The site on SepF, a cell division protein from Methanobrevibacter, poses a problem of mixed chemistry. It is made mostly of β-strands, on which methionines and other nonpolar side chains lie among polar and charged ones. A binder has to cover this surface while making up for the water that the polar groups lose.

Target sequence: MDKEAIKKELIEKSNGILTKYSEPDVVEDISIMNMSAKTVFLGSLKIYNTEIVPNVIKDLNKQLKGYGELIVRDQRVTPCCSPSYIHVSFNITITN

Starting design, a 74-residue minibinder: NSPEEEEEEENIDEMAKYIVRQMRARGVRLSPSNRRRIRRVMDDVIDFNRPLFTPRQIRRIRRRARRRIAELQQ

The predicted pose of the binder on its target:
């Protein structure tokens, strides 16, 4: 398994989804955890247009699920001094 | 130590770094005055990823993340 290549692909696909829906966030990094029986990738996206969140989650499932077991969660974040957004978190587990 | 123990240490470090990265991504300043929000984000990130770790590993991740945050507050 080429973990750095997978990481780059995940970043590219995540940013492709953000661009598709004209969202301003940029995914710059995805964390890799090397466990004895599995590798886990961790990432997240900010989505400001709440109406397209179901589409983002659908696209994430389509594009990222082929790598391994994908878990996705969305959560509203309301900062005190900045616009609210939906934080979409994901992790992907690949069995070694 | 065994390769598995070394990788466990690296994973705990990576998760702690990821937690700090998530705070910055969410616009959470790492100041002592922001302690409640820092704790809330840490708990949220840990809870989402909890099935990936044992309870002992979760305690170590939380401790490591708190240490990194304290170092960044100086």

The binder meets the target through its first two helices and a loop residue just after the second. All structures and binding outcomes here are computed predictions, not measurements.

## Mutant 1: Asp44→Pro

Asp44, in the binder's second helix, forms a salt bridge with target Arg73 and a hydrogen bond with target Gln75. The predicted binding outlook for Asp44→Pro is strongly negative, so the starting design remains the running best.

Proline only rests against Gln75, and binder Asp47 takes over the pairing with Arg73. That substitute may not make up for the lost polar contacts, and proline, which has no backbone NH, probably also strains the helix.

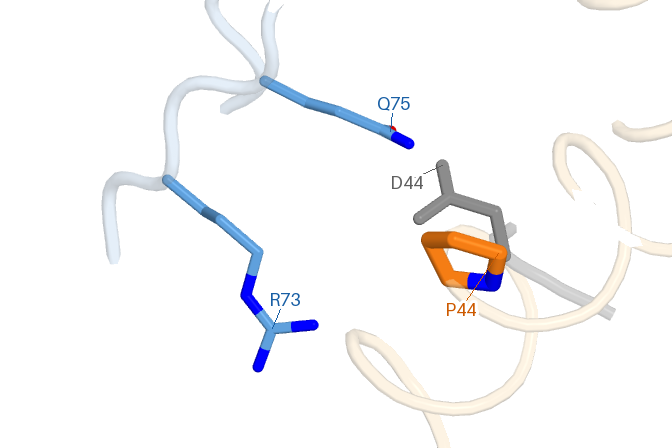
Asp44→Pro, with the old side chain in gray, the new one in orange, and target Arg73 and Gln75 in blue. Dashes in these pictures mark polar contacts in a single prediction; some don't hold up in repeat predictions, and the text doesn't count them.

## Mutant 2: Tyr18→Ser and Arg26→Met

In the first helix, Tyr18 lies against target Ser31 and Leu42, while Arg26 hydrogen-bonds to target His87 near the like-charged target Arg73. Predicted binding after these mutations is far worse than that of the running best.

Ser18 hardly reaches its neighbours. Met26 lies against target Val77 and His87, and binder Gln22 loses its hydrogen bonds. Removing the ring and these bonds plausibly outweighs any relief of repulsion, though the two mutations cannot be judged separately.

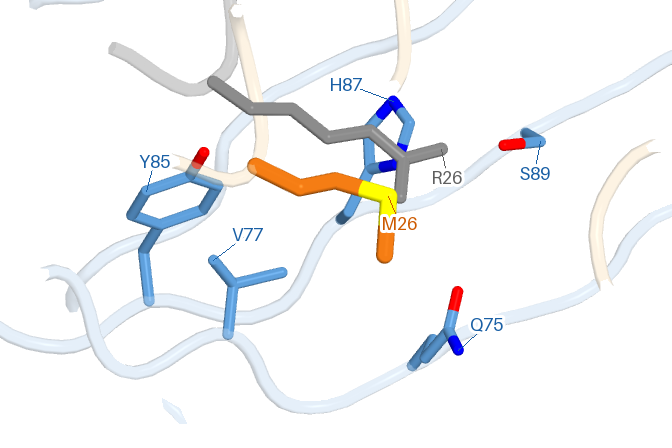
Arg26→Met beside target Gln75, Val77 and His87.

## Mutant 3: Leu52→Phe

Leu52, at the end of the second helix, touches only target Val40. The modelled grip of the Leu52→Phe variant tightens greatly, and it becomes the running best.

The ring keeps Val40 and also reaches target Met33, Met35 and Asn91, while binder Phe48 gains contact with Asn91. Flexible methionine side chains fit well around aromatic rings, so phenylalanine probably fills out a nonpolar patch that leucine only partly covers.

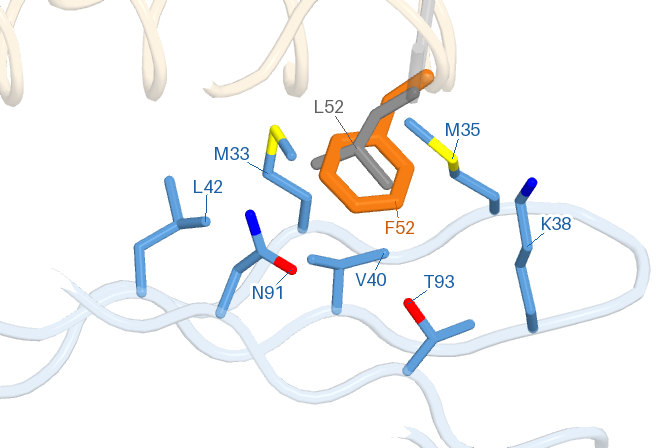
Leu52→Phe among target Met33, Met35, Val40 and Asn91.

## Mutant 4: Asn11→Val and Arg26→Trp

Asn11, in the first helix, touches target Met33 and hydrogen-bonds to the backbone of target Asn34. Binder Arg26 now bonds to target Gln75 and leans on His87. The predicted outlook for the pair is neutral, and neither mutation is kept.

Val11 only grazes the target, whereas Trp26 spreads over target Gln75, Val77 and His87, with a backbone hydrogen bond to Tyr85. A gain at one position may offset a loss at the other.

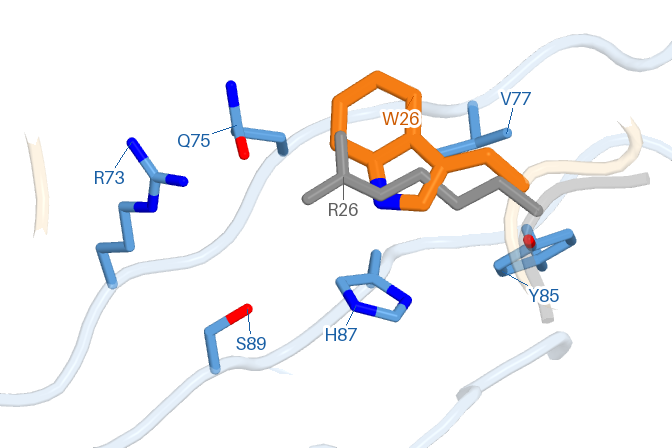
Arg26→Trp beside target Gln75, Val77, Tyr85 and His87.

## Mutant 5: Asp44→Glu and Phe53→Ser

Binder Asp44 pairs with target Arg73, and Phe53, in the loop, covers target Met33 and Met35. Binding after these mutations is predicted to be far worse than that of the running best.

No reliable bound arrangement emerges, so the new contacts are unknown. Serine would leave the methionines less covered, and the longer glutamate might misplace the charge; either could be responsible.

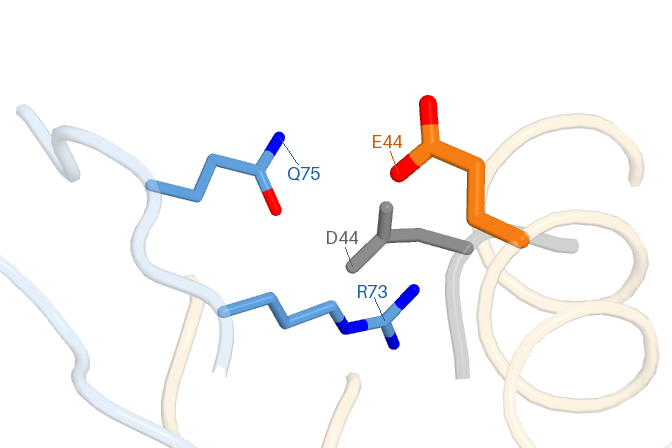
Asp44→Glu with target Arg73 and Gln75.

## Mutant 6: Phe52→Tyr

Binder Phe52 sits among target Met33, Met35, Val40 and Asn91. The computed grip of the Phe52→Tyr variant loosens sharply.

Tyrosine keeps the nonpolar contacts and adds a hydrogen bond to Asn91, while binder Phe48 loses touch with target Phe90. These small shifts hardly explain so large a drop. One possibility is that the hydroxyl costs more to accommodate than its new bond repays.

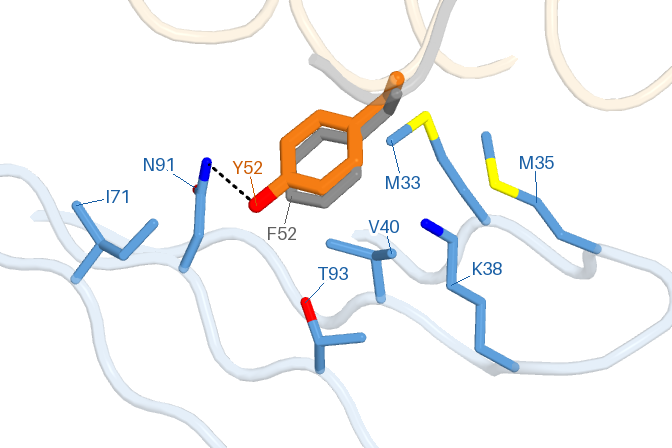
Phe52→Tyr among target Met33, Met35, Val40 and Asn91.

## Mutant 7: Tyr18→Phe

In the running best, binder Tyr18 rests on target Leu42. The computed outlook for Tyr18→Phe is neutral, and tyrosine stays.

Phenylalanine makes the same contact, which suggests that the ring does the work here and the hydroxyl adds little.

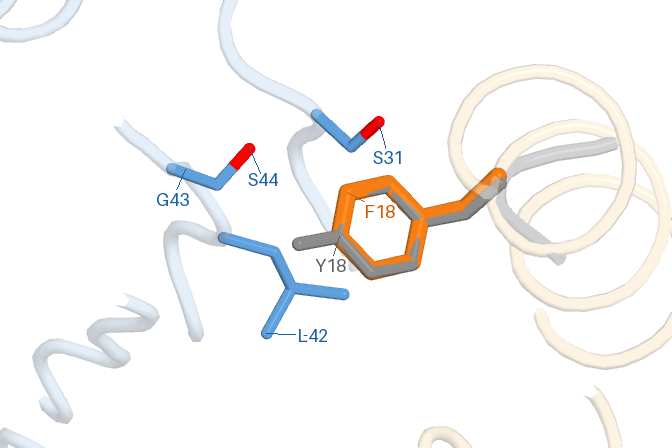
Tyr18→Phe near target Ser31, Leu42 and Ser44.

## Mutant 8: Phe48→Lys

Phe48, in the second helix, lies across target Ile71, Arg73, Ser89, Phe90 and Asn91. Expected binding after Phe48→Lys is far worse than that of the running best.

The binder can no longer be placed on the target with confidence. Lysine lacks the ring's broad face and would bring a positive charge close to Arg73, and both probably count against it.

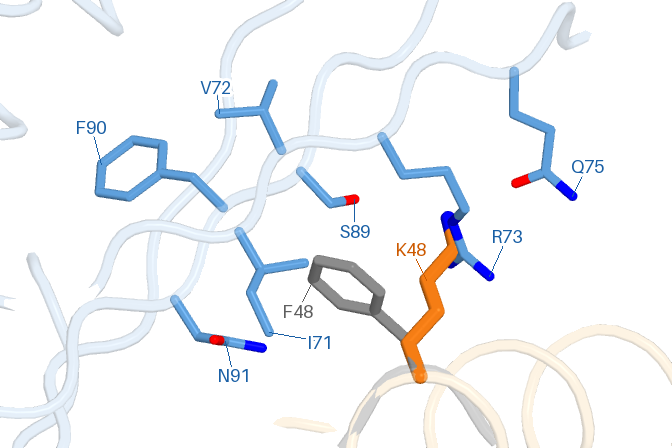
Phe48→Lys, laid onto the earlier design's pose, with target Ile71, Arg73, Ser89 and Asn91.

## Mutant 9: Glu7→Leu and Phe48→Glu

Glu7, early in the first helix, touches target Asn34 and Met35 and bonds to the backbone of Ser36. Binder Phe48 spans the strands carrying target Ile71 and Phe90. The predicted grip of this variant loosens greatly.

Leu7 retains only Asn34, and Glu48 only target Arg73. The binder also loses the Asp44 salt bridge and the Asn49 hydrogen bond. Removing the ring may unsettle its neighbours, although this pair alone cannot assign the blame.

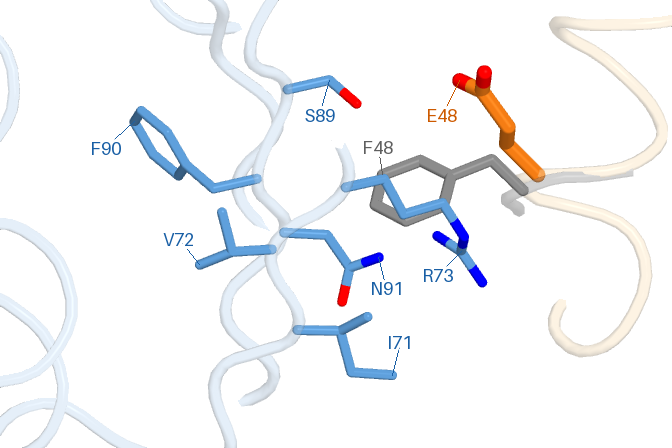
Phe48→Glu with target Ile71, Arg73, Phe90 and Asn91.

## Mutant 10: Glu7→Asp and Asp44→Leu

Binder Glu7 reaches target Asn34 through Ser36, and binder Asp44 pairs with target Arg73. The modelled outlook for these mutations is strongly negative.

The shorter Asp7 just brushes Asn34. Leu44 has a backbone hydrogen bond to Arg73 but no charge to offer it, and the salt bridge from binder Arg21 to target Asp29 also disappears. The combined loss of polar contacts is the likely cause.

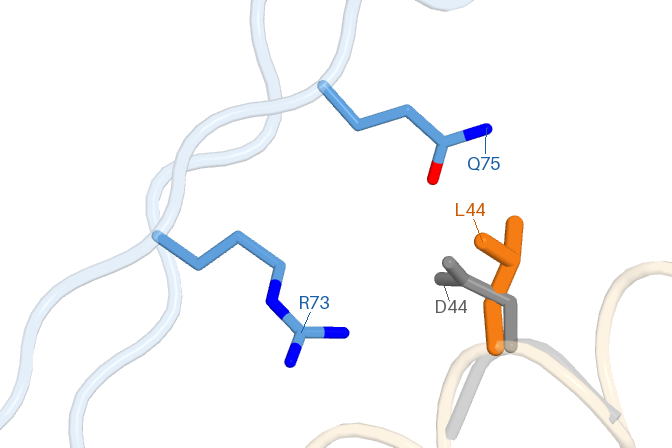
Asp44→Leu with target Arg73 and Gln75.

## Mutant 11: Tyr18→Leu and Phe48→Tyr

Binder Tyr18 touches target Leu42, while binder Phe48 covers the patch around target Ile71 and Ser89. Predicted binding after these mutations is far worse than that of the running best.

The complex is too uncertain to read contacts from. A hydroxyl may crowd the site at position 48, or leucine may be a poor stand-in for the ring at 18.

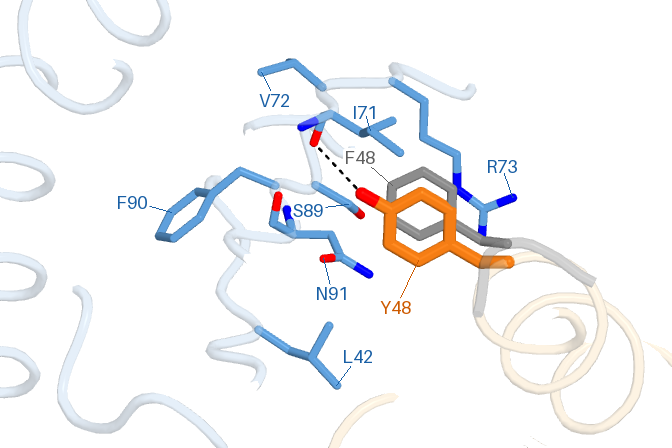
Phe48→Tyr with target Ile71, Arg73, Ser89 and Asn91.

## Mutant 12: Gln22→Glu and Arg26→Lys

Gln22, in the first helix, hydrogen-bonds to target Ser44 and His87. One turn along, Arg26 contacts target Gln75 and His87, close to Arg73. The modelled grip of this variant tightens, and both mutations join Phe52 in the running best.

Glu22 keeps the same partners. Lys26 does too, remains near Arg73, and adds contact with target Val77. A carboxylate may accept stronger hydrogen bonds, and the slimmer lysine may fit better, but the credit belongs to the pair.

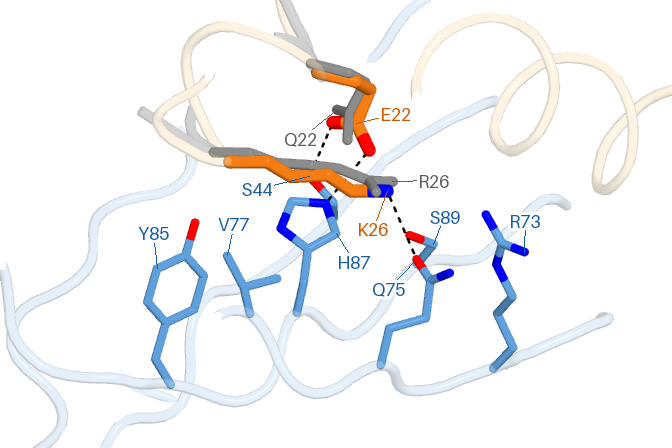
Gln22→Glu and Arg26→Lys with target Ser44, Arg73, Gln75, Val77 and His87.

## Mutant 13: Asn49→Thr and Phe53→Val

Asn49, in the second helix, hydrogen-bonds to target Asn91, and binder Phe53 covers target Met33 and Met35. The predicted outlook for the pair is strongly negative.

Thr49 touches target Leu42 instead of bonding to Asn91, and Val53 reaches only Met33. Contacts along the first helix also rearrange. Both replacements branch close to the backbone and probably lack the reach of the originals.

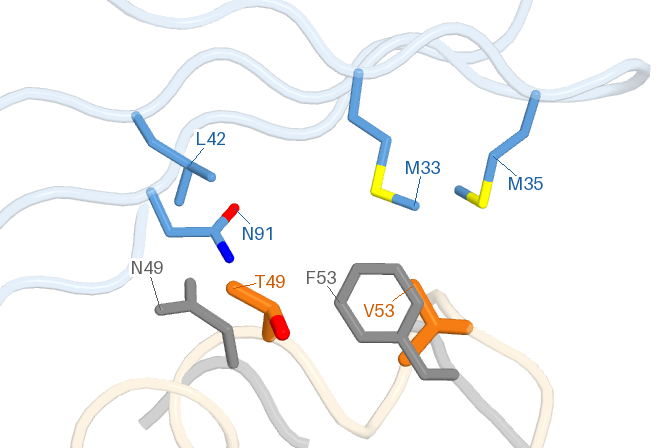
Asn49→Thr and Phe53→Val with target Met33, Met35, Leu42 and Asn91.

## Mutant 14: Tyr18→His and Lys26→Arg

Binder Tyr18 lies against target Ser31 and Leu42, and binder Lys26 contacts target Gln75, Val77 and His87. Computed binding after these mutations is worse than that of the running best.

His18 keeps both neighbours and adds a hydrogen bond to Ser31, while Arg26 loses Gln75 and Val77. The decline could reflect those losses, a more polar ring against Leu42, or both.

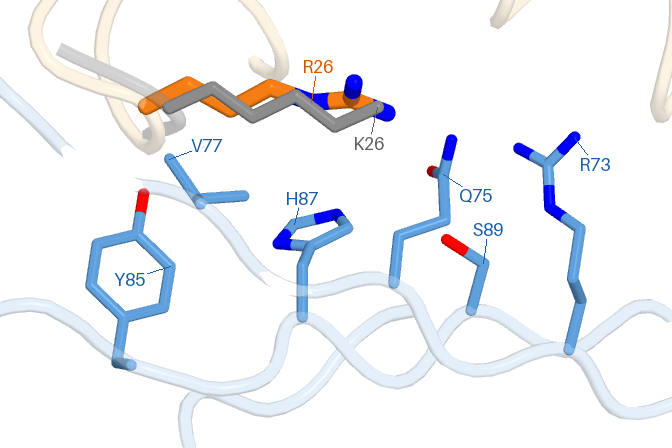
Lys26→Arg beside target Arg73, Gln75, Val77 and His87.

## Mutant 15: Met15→Val

Met15, in the first helix, rests against target Met33. The predicted grip of the Met15→Val variant loosens markedly.

Valine still touches Met33, so the local contact does not explain the result. Farther away, binder Glu7 loses target Met35, Ala25 loses target Lys46, and Lys26 loses target Val77. A short, branched residue with little liking for helices may shift how the whole helix sits.

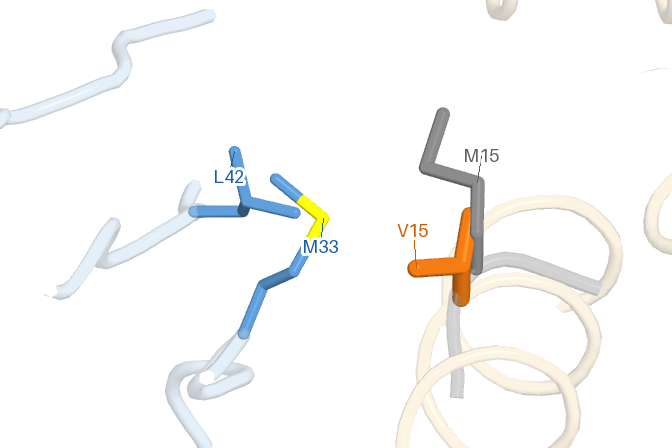
Met15→Val with target Met33 and Leu42.

## Mutant 16: Arg21→Glu

Arg21, in the first helix, forms a salt bridge with Asp29 in a target loop and a hydrogen bond with target Ser31. The computed outlook for Arg21→Glu is strongly negative.

Glu21 finds no lasting partner, and binder Tyr18 slips off Ser31. Reversing the charge probably turns attraction to Asp29 into repulsion.

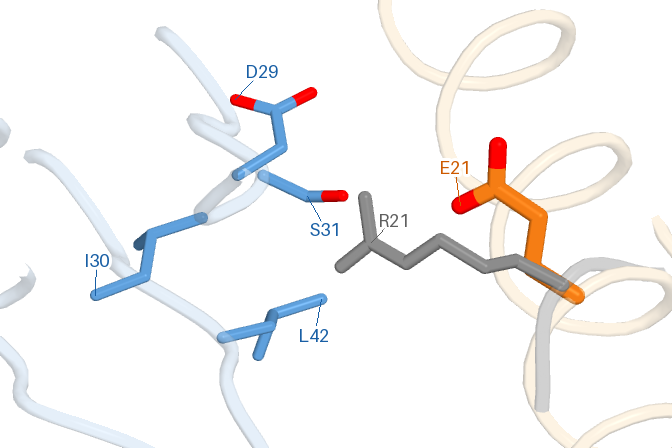
Arg21→Glu near target Asp29 and Ser31.

## Mutant 17: Asn49→Lys

Binder Asn49 hydrogen-bonds to target Asn91, which the binder's Phe48 and Phe52 also touch. Modelled binding after Asn49→Lys is far worse than that of the running best.

No trustworthy placement of the binder results. A long, charged side chain is presumably hard to fit beside those rings, where a compact neutral amide can find a partner.

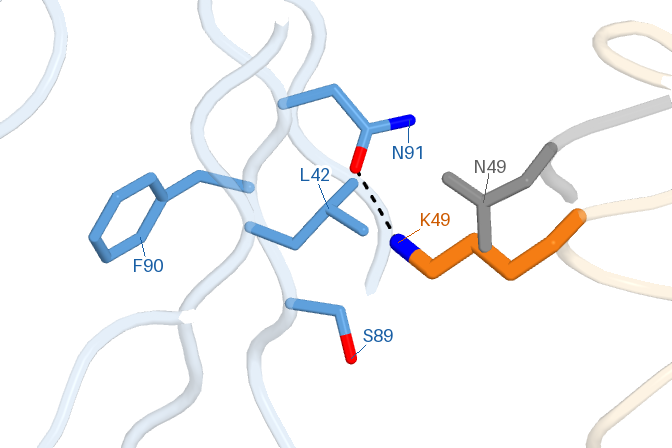
Asn49→Lys with target Leu42, Ser89 and Asn91.

## Mutant 18: Phe48→Glu

Binder Phe48 covers target Ile71 through Arg73 and Ser89 through Asn91. With Phe48→Glu alone, the expected grip on the target loosens greatly.

Glu48 touches only Arg73, and some first-helix contacts fall away too. This mutation is thus damaging in the prediction even without Glu7→Leu. Since lysine also fares badly, the position seems to need a broad nonpolar face more than either charge.

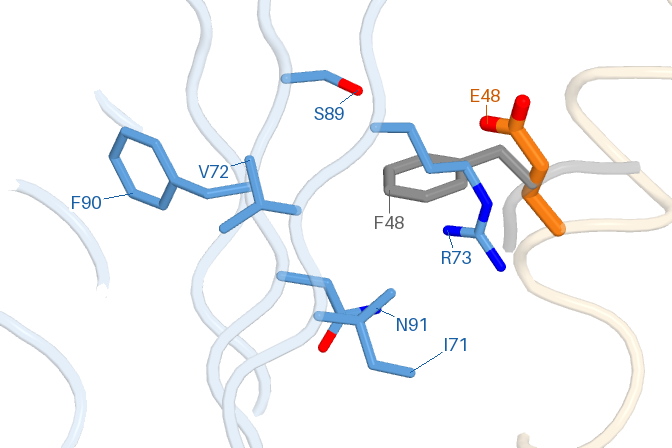
Phe48→Glu with target Ile71, Val72, Arg73, Ser89, Phe90 and Asn91.

## The resulting design

The best design overall is mutant 12, which carries Gln22→Glu, Arg26→Lys and Leu52→Phe. It is predicted to bind far better than the starting design, and its interface is modelled with confidence.

Final sequence: NSPEEEEEEENIDEMAKYIVREMRAKGVRLSPSNRRRIRRVMDDVIDFNRPFFTPRQIRRIRRRARRRIAELQQ

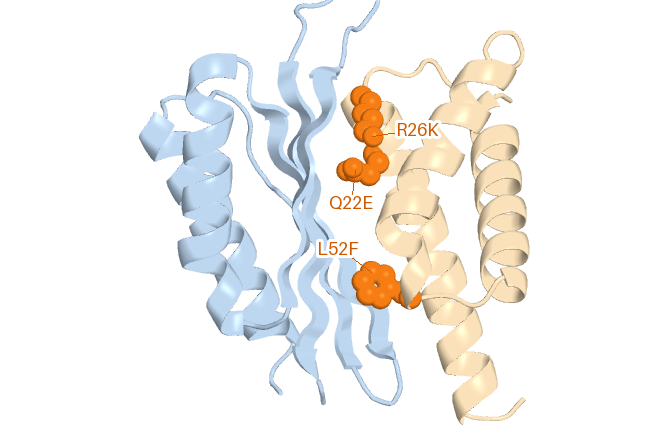
The whole final complex, with the target in pale blue, the binder in pale orange, and the side chains that differ from the start as orange spheres.

## What this target wants

The predictions favor a cluster of phenylalanines on the binder: Phe48 across the strands bearing target Ile71 and Phe90, and Phe52 and Phe53 over target Met33 and Met35. The evidence is direct for positions 48 and 52, while 53 is changed only alongside other mutations. On the first helix, they favor methionine over valine at 15, and accept tyrosine or phenylalanine at 18, against target Leu42.

Around this core they favor matched polar partners: Arg21 for target Asp29, Asp44 for target Arg73, and Asn49 for target Asn91. Glu22 and Lys26, taken together, suit the area around target Ser44, Val77 and His87.

The predictions argue against a charge at binder position 48, a ring hydroxyl at 52, lysine at 49, an acid at 21 and proline at 44. Every mutant that replaces an interface ring with a nonaromatic side chain is also predicted to bind far worse, so those rings are worth keeping.